The target is cofilin, an actin-binding protein, from Lingula unguis: MSSGVKVLEECLTAYNDIKKNKKYVYVIFKIVDHNGKALSAISVDRTSCSTGQKDQDEQGKAYQEFLDYLRDTEEKRECCYALFDYGYTQENSTWKNSVIFFSWNPENAIIKQKMLYTASVKDFVAKLEGIGKTIQANSMDDVAESTVKAKCLKSSRAT

The starting design is a 64-residue minibinder: GPSDLSPRQVAFMRRFWRDILENGDADEEDDRYYERLFVDYLGEELWEDFMENFPEYYDYLFDQ

Predicted structure:
């Protein structure tokens, strides 16, 4: 089933900016009113500055900022989508970045929000060509940095 | 989980989801109304499982 929610061109531009140009550390997307229709398009809600993701301290600050945003959406009982260009040290001691897609659907979110974001996520992800890892999350525990880092390390078990 | 749903439960949940997407408002009044409607028809236990496993239920109901 398709929700009929459109993906605005700015979303694809933001994805390329984070993936190819390293312009942002994270990007937040929300479903918004578009062309007089309520909740009909995915739009860019917030972007970060590109920072030194090659440094654990700078990434820790950026990730905490990202978590603060997700906590704010949870307090408002809203959902969002996000991209985070997550960096980590592999087992061979090299640094690697992976652009992670998050579908943030807090358990307490308004039912219409939950349903709309759930119904739209697969079509959205399909337009993000080359996206490697997706995380469906409904609590702050699901997005804790230790949890996300562990998932990245699992998938990169090459030497 | 969704694999335990009867055909009657599936039919209700498909209509429920579509009705909210087409006609529902994103406010607390509609939120309480739809929760009550679901719980009265299918019970609180299934509601809790549905809300905790929302993507799994969507995939099952609509075959993404």
């Amino acid at each position: 089933m398709s929700s009929g929610v459109k993906v605005l061109e700015e979303c694809l531009t933001a994805y390329n900016d984070i993936k190819k140009n390293k312009k942002y550390v994270y990007v937040i997307f929300k479903i918004v009113d578009h062309n007089g229709k309520a909740l009909s398009a995915i739009s860019v809600d917030r972007t970060s500055c590109s920072t030194g993701q090659k440094d654990q301290d700078e990434q820790g600050k950026a990730y905490q900022e990202f978590l603060d945003y997700l906590r704010d959406t949870e307090e408002k009982r809203e959902c969002c989508y996000a991209l985070f260009d997550y960096g980590y040290t592999q087992e061979n001691s090299t640094w690697k970045n992976s652009v992670i897609f998050f579908s943030w659907n807090p358990e307490n979110a308004i039912i219409k929000q939950k349903m709309l974001y759930t119904a739209s996520v697969k079509d959205f992800v399909a337009k993000l060509e080359g996206i490697g890892k997706t995380i469906q999350a409904n609590s702050m525990d699901d997005v804790a940095e230790s949890t996300v880092k562990a998932k990245c390390l699992k998938s990169s078990r090459a030497t | 989980g969704p694999s335990d749903l009867s055909p009657r439960q599936v039919a209700f949940m498909r209509r429920f989801w579509r009705d909210i997407l087409e006609n529902g408002d994103a406010d607390e009044e509609d939120d309480r109304y739809y929760e009550r409607l679901f719980v009265d028809y299918l019970g609180e236990e299934l509601w809790e499982d549905f809300m905790e496993n929302f993507p799994e239920y969507y995939d099952y109901l609509f075959d993404q």

The site centers on a target helix that presents hydrophobic Ile111, Met115 and Leu116 among Lys112, Lys114, Thr118, Ala119 and Lys122. The target's Met1, Ser3, Arg77, Ile110 and Gln136 lie around it. Nothing here is measured: every structure and outcome is a computed prediction. Each step alters the best design so far, called the parent sequence.

## Step 1: Tyr58Ser

In binder helix 4, Tyr58 rests against target Thr118 and Ala119 and hydrogen-bonds to the backbone of Met1. Can serine, which also carries a hydroxyl, stand in?

The variant scores far below the parent sequence and cannot be placed on the target with confidence. Serine probably lacks both the reach for that bond and the ring's packing surface.

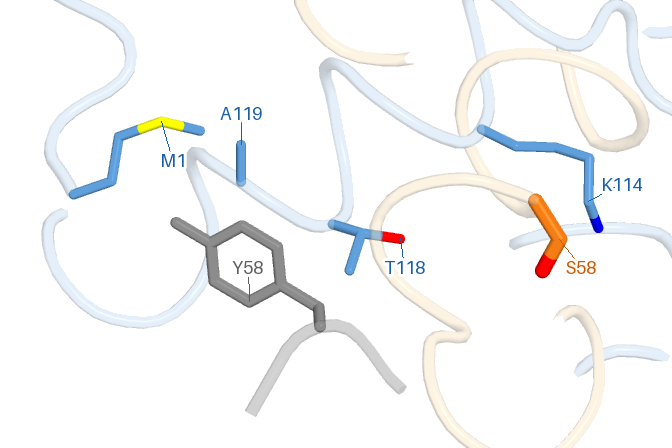
Tyr58Ser laid onto the parent pose, with the old side chain gray, the new one orange, and target Met1, Thr118 and Ala119 blue. In every panel, a dashed line is a polar contact in that particular model; some don't hold up in repeat predictions, and the text doesn't count them.

## Step 2: Glu28Lys

Glu28, in binder helix 2, forms a salt bridge with target Arg77. What follows from reversing its charge?

The change is predicted to improve binding and is carried forward. Lys28 only grazes Arg77. Elsewhere, binder Trp17 gains a hydrogen bond to the target's Met115 backbone, binder Glu52 no longer sits near like-charged target Glu107, and binder Ile20 loses its bond to target Lys112. These distant shifts may matter, since the local contacts do not explain the gain.

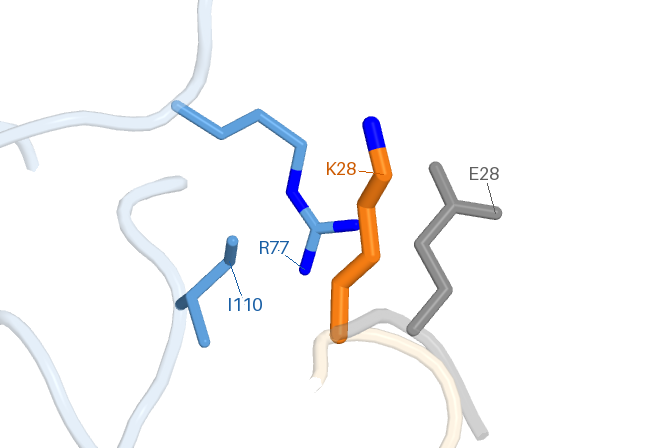
Glu28Lys beside target Arg77 and Ile110.

## Step 3: Ile20Glu + Tyr58His

Ile20 in binder helix 1 lies against target Lys112 and Met115, while Tyr58 still meets target Met1, Thr118 and Ala119. Will more polar residues serve?

Together they are predicted to impair binding severely, and no reliable pose emerges. A charge against methionine and a shorter ring could each be costly.

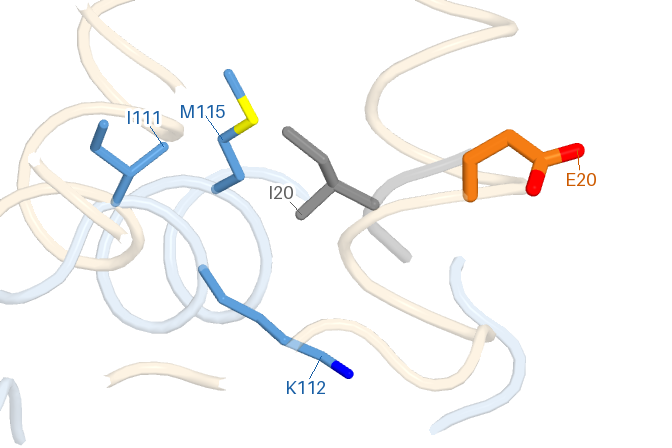
Ile20Glu laid onto the parent pose, near target Ile111, Lys112 and Met115.

## Step 4: Ala26Val

Ala26, in the binder loop after helix 1, touches target Lys112. Would a larger side chain pack better?

Valine scores below alanine and makes no lasting target contact. Its branching close to the backbone may suit this loop poorly.

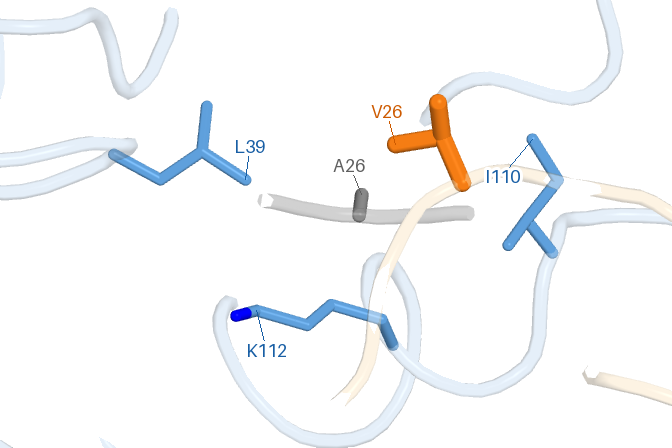
Ala26Val near target Leu39, Ile110 and Lys112.

## Step 5: Asp25Glu + Phe54Leu

Binder loop residue Asp25 brushes target Lys112, and Phe54 in helix 4 leans on target Lys114 and Met115. What if the first grows and the second shrinks?

This pair scores far above the parent sequence and replaces it. Glu25 remains marginal, while Leu54 keeps both neighbors and adds target Thr118. The contacts suggest a better fit at 54, but this step alone cannot divide the credit.

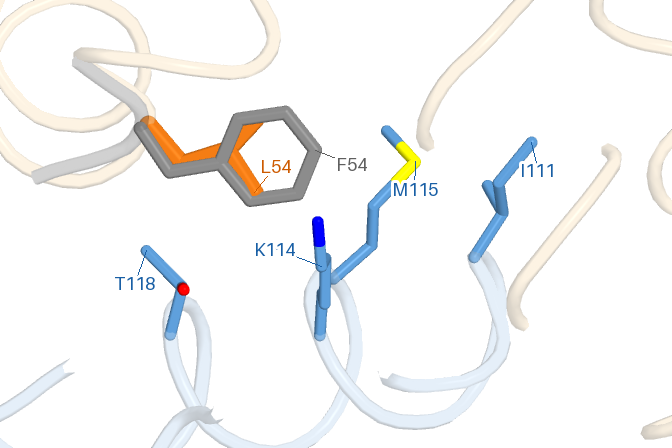
Phe54Leu among target Lys114, Met115 and Thr118.

## Step 6: Trp17Phe + Leu54Ala

Binder Trp17 and Leu54 both cover target Met115 and Thr118. Trp17 also bonds to the Met115 backbone, and Leu54 reaches target Lys114. Can both be trimmed?

The result falls far below the parent sequence. Phe17 keeps only Met115 and has no ring NH to donate, Ala54 keeps only Lys114, and binder Phe16 leaves Met115. Thinner coverage of the target helix is the likely cause.

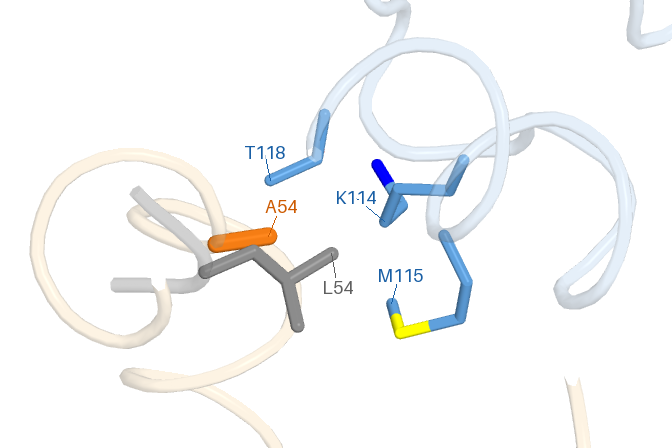
Leu54Ala facing target Lys114, Met115 and Thr118.

## Step 7: Asp27Asn

Asp27 in the binder loop hardly reaches target Ile110. Does its charge matter?

Predicted binding is essentially unchanged, and the parent sequence stays. Asn27 has no steady partner on the target, as suits a peripheral position.

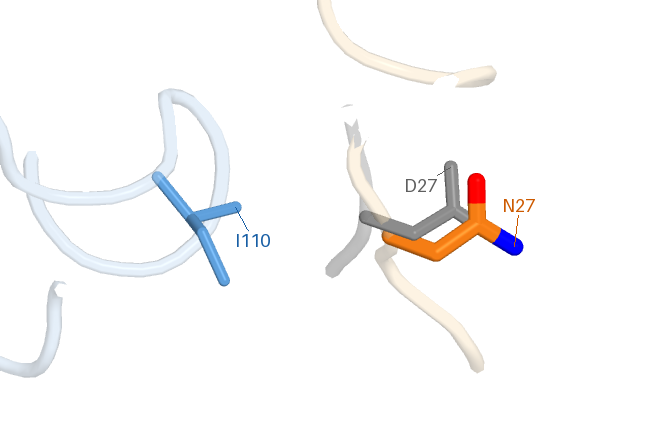
Asp27Asn near target Ile110.

## Step 8: Leu54Phe

Binder Leu54 sits against target Lys114, Met115 and Thr118. What happens if phenylalanine returns while binder Glu25 stays?

The reversal is predicted to impair binding greatly, which points to leucine as the main contributor in step 5. Phe54 touches the same residues, but binder Pro55 moves from target Thr118 to Gln136. Leucine's shape probably seats helix 4 better than a flat ring does.

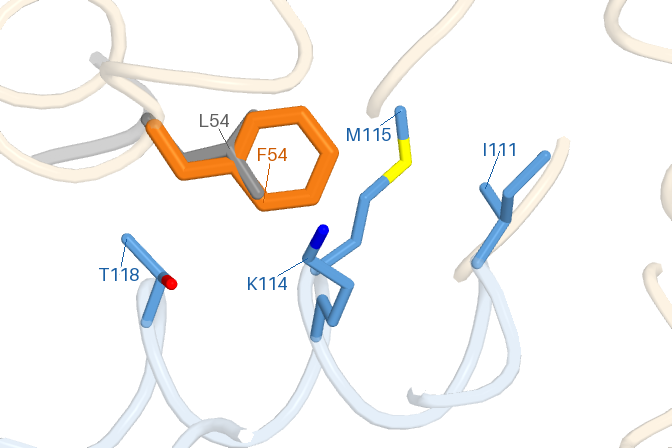
Leu54Phe against target Lys114, Met115 and Thr118.

## Step 9: Leu21Phe + Phe50Ile

Leu21 in binder helix 1 contacts target Leu116, and Phe50 in helix 3 contacts target Met115. Can one gain a ring while the other loses it?

The variant scores far below the parent sequence. Phe21 turns to target Met1, Ser3 and Ala119, and Ile50 loses steady contact. Binder Leu54 also leaves Met115, and binder Gly24 releases target Lys112. Either change could be unsettling the center.

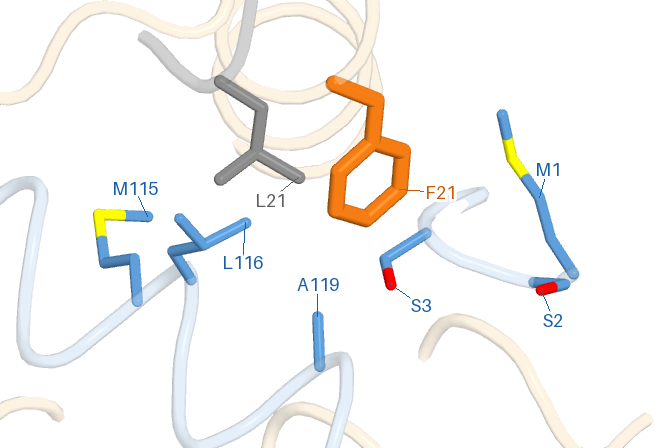
Leu21Phe among target Met1, Ser3, Leu116 and Ala119.

## Step 10: Lys28Glu

Binder Lys28 now rests against target Arg77. How does the original glutamate fare in this background?

It scores above lysine and joins the parent sequence. The salt bridge returns, and binder Ala26 regains target Lys112. Charge pairing plausibly helps here, but step 2 favors the opposite change, so the preference seems to depend on the surrounding sequence.

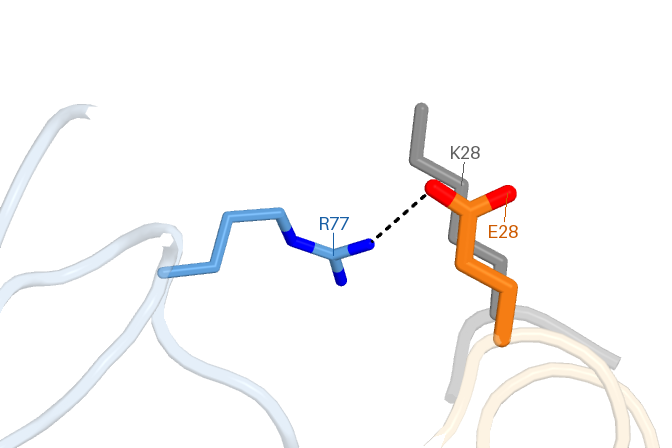
Lys28Glu beside target Arg77.

## Step 11: Glu25Thr + Asp31Pro

Binder Glu25 skims target Lys112. Asp31, in helix 2, pairs with target Arg77, touches Ile110 and Ile111, and hydrogen-bonds to the Ile111 backbone. Are these acids replaceable?

The two changes are predicted to impair binding. Neither new residue holds a target contact, and the backbones of binder Ile20, Leu21 and Gly24 lose their hydrogen bonds to Lys112. Proline may distort the helix and adjoining loop, though its effect is not isolated.

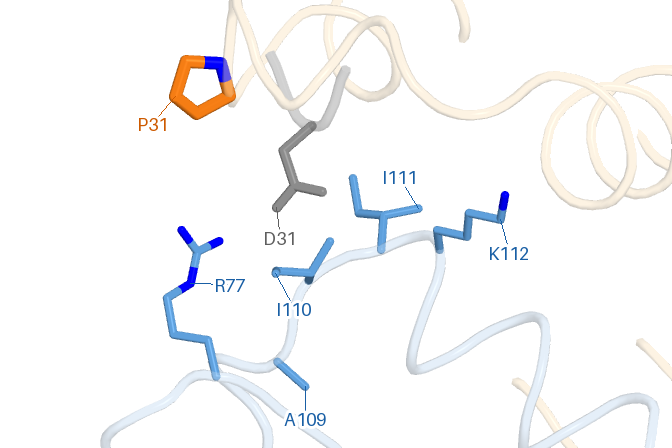
Asp31Pro near target Arg77, Ile110 and Ile111.

## Step 12: Ala26Trp + Asp31Gly

Binder Ala26 touches target Lys112, while Asp31 engages target Arg77, Ile110 and Ile111. What comes of adding bulk at one and removing it at the other?

The variant scores about level with the parent sequence, which is retained. Gly31 scarcely meets Ile111, but Trp26 spreads across Ile110, Ile111 and Lys112. That lysine trades its usual backbone partners for binder Asn23. New packing may offset the lost polar bonds.

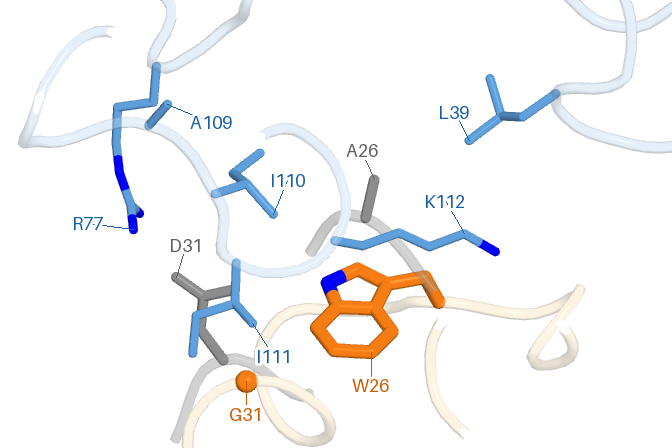
Ala26Trp + Asp31Gly around target Arg77, Ile110, Ile111 and Lys112.

## Step 13: Trp47Leu + Leu54Glu

Trp47 in binder helix 3 covers target Ile111, and Leu54 meets target Lys114, Met115 and Thr118. How will a smaller residue at 47 and an acid beside the lysine do?

They score far below the parent sequence, and the pose shifts. Glu54 pairs with Lys114 and bonds to target Asn138 but leaves Met115. Leu47 hardly reaches Ile111, and the backbone bonds to target Lys112 vanish. The new polar contacts apparently cannot repay those losses.

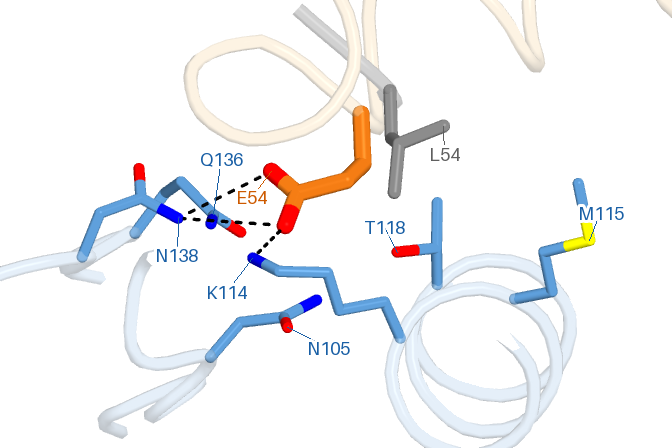
Leu54Glu near target Lys114, Met115, Thr118 and Asn138.

## Step 14: Phe62Trp

Phe62, late in binder helix 4, lies on target Met1. Does a larger ring add anything?

Tryptophan scores about the same and is not adopted. It too touches only Met1, so the extra surface probably goes unused.

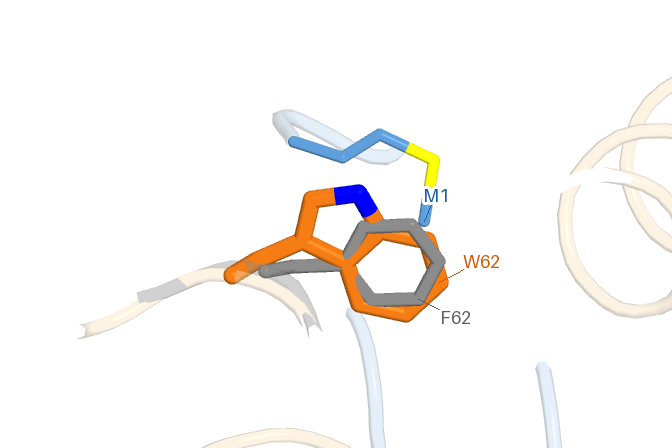
Phe62Trp beside target Met1.

## Step 15: Asp59Glu

Asp59 in binder helix 4 makes a salt bridge with target Lys122. What does lengthening it do?

Predicted binding hardly moves, and aspartate stays. Glu59 has no persistent contact, suggesting that this outlying bridge contributes little.

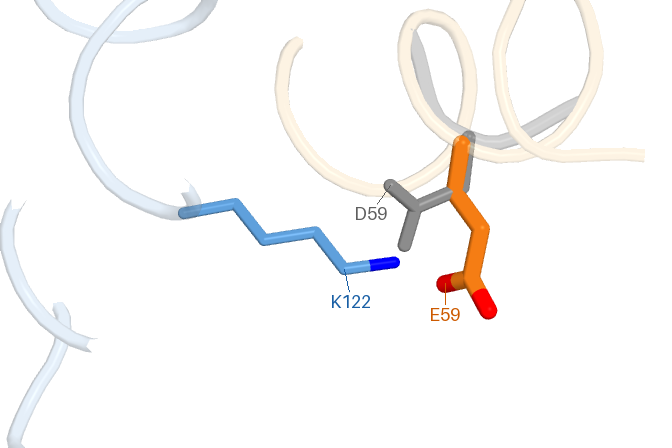
Asp59Glu near target Lys122.

## Step 16: Phe16Leu + Trp17Phe

Binder Phe16 and Trp17 both press on target Met115, with Trp17 also bonding to its backbone and touching target Thr118. Will smaller hydrophobic residues suffice?

The pair scores below the parent sequence. Leu16 loses steady contact, and Phe17 gives up the hydrogen bond and Thr118. Binder Leu21 moves onto Met115, apparently without making up the difference.

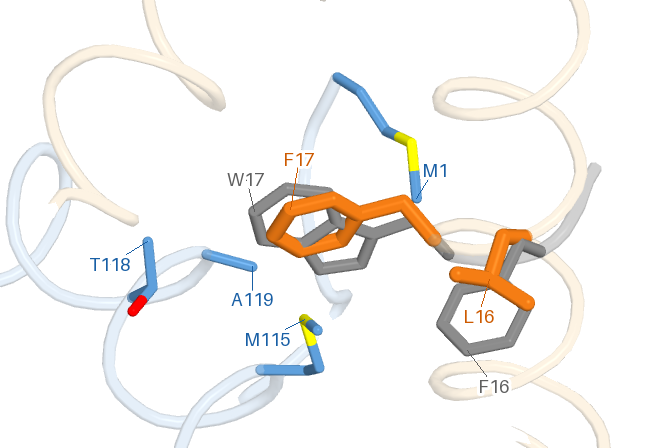
Phe16Leu + Trp17Phe around target Met115 and Thr118.

## Step 17: Leu21Tyr

Binder Leu21 nestles against target Ser3 and Leu116, and its backbone bonds to target Lys112. Is there room for tyrosine?

This change is predicted to impair binding sharply. Tyr21 keeps those contacts and adds target Ala119, while binder Ala26 loses Lys112. The contacts hardly explain so large a drop, though crowding is possible.

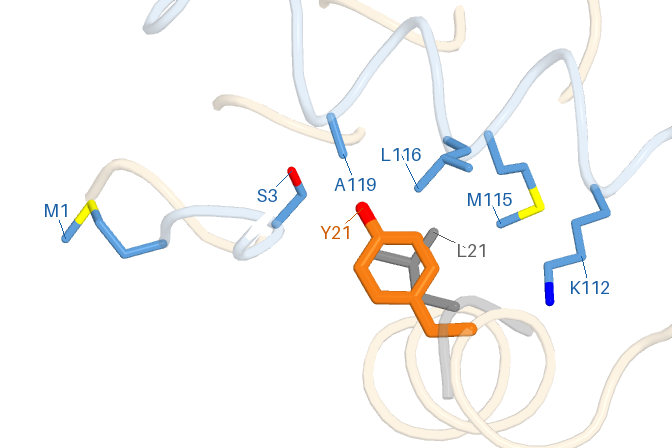
Leu21Tyr among target Ser3, Lys112, Leu116 and Ala119.

## Step 18: Leu21Trp

With binder Leu21 still meeting target Ser3, Leu116 and Lys112, how does tryptophan compare?

It scores far below leucine. Trp21 keeps Ser3 and the backbone bond but exchanges Leu116 for target Met1 and Ala119. Every aromatic tried here accompanies a large loss, suggesting a space shaped for a smaller, aliphatic side chain.

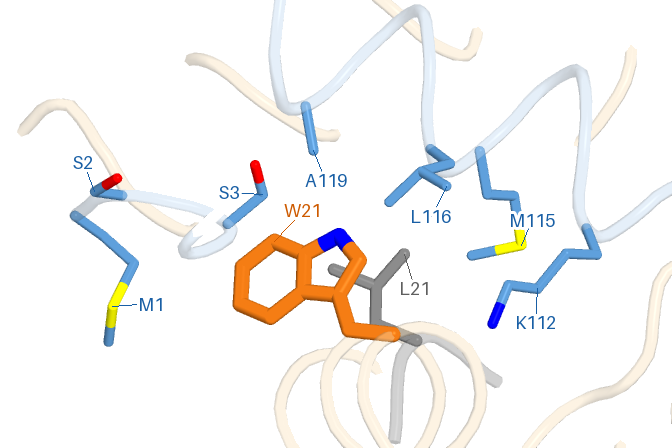
Leu21Trp among target Met1, Ser3, Leu116 and Ala119.

## What the predictions favor

The best design, from step 10, carries Asp25Glu + Phe54Leu and scores far above the start: GPSDLSPRQVAFMRRFWRDILENGEADEEDDRYYERLFVDYLGEELWEDFMENLPEYYDYLFDQ

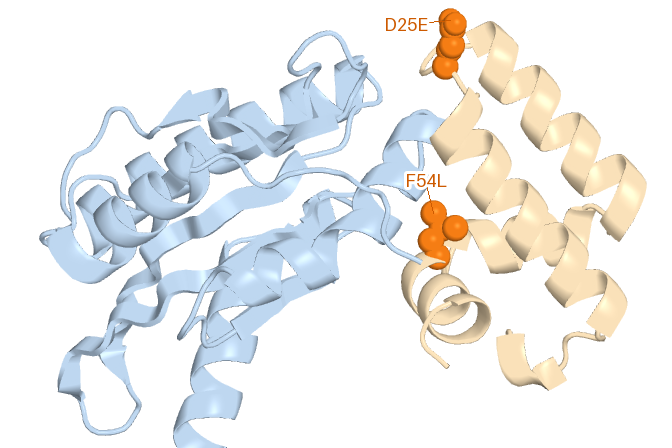
The final complex, with the target pale blue, the binder pale orange, and the side chains from Asp25Glu + Phe54Leu as orange spheres.

The predictions favor a closely fitted hydrophobic cover around target Met115, Leu116 and Thr118. Single changes give the clearest support to leucine at binder positions 21 and 54, and to Tyr58 with its reach to the target's Met1 backbone. Binder Phe16, Trp17, Ile20, Trp47 and Phe50 also appear worth keeping, though that evidence comes from paired changes.

Beside this core, the favored design holds target Lys112 through the backbones of binder Ile20, Leu21 and Gly24, and target Arg77 through Glu28 and Asp31. This region allows alternatives: the preferred charge at 28 depends on context, and Trp26 with Gly31 does about as well. Binder positions 27, 59 and 62 tolerate conservative changes.

In the binder, the predictions disfavor aromatic rings at 21, phenylalanine at 54, serine at 58 and valine at 26, along with combinations that put proline at 31, shrink the core side chains or bring charge into the core.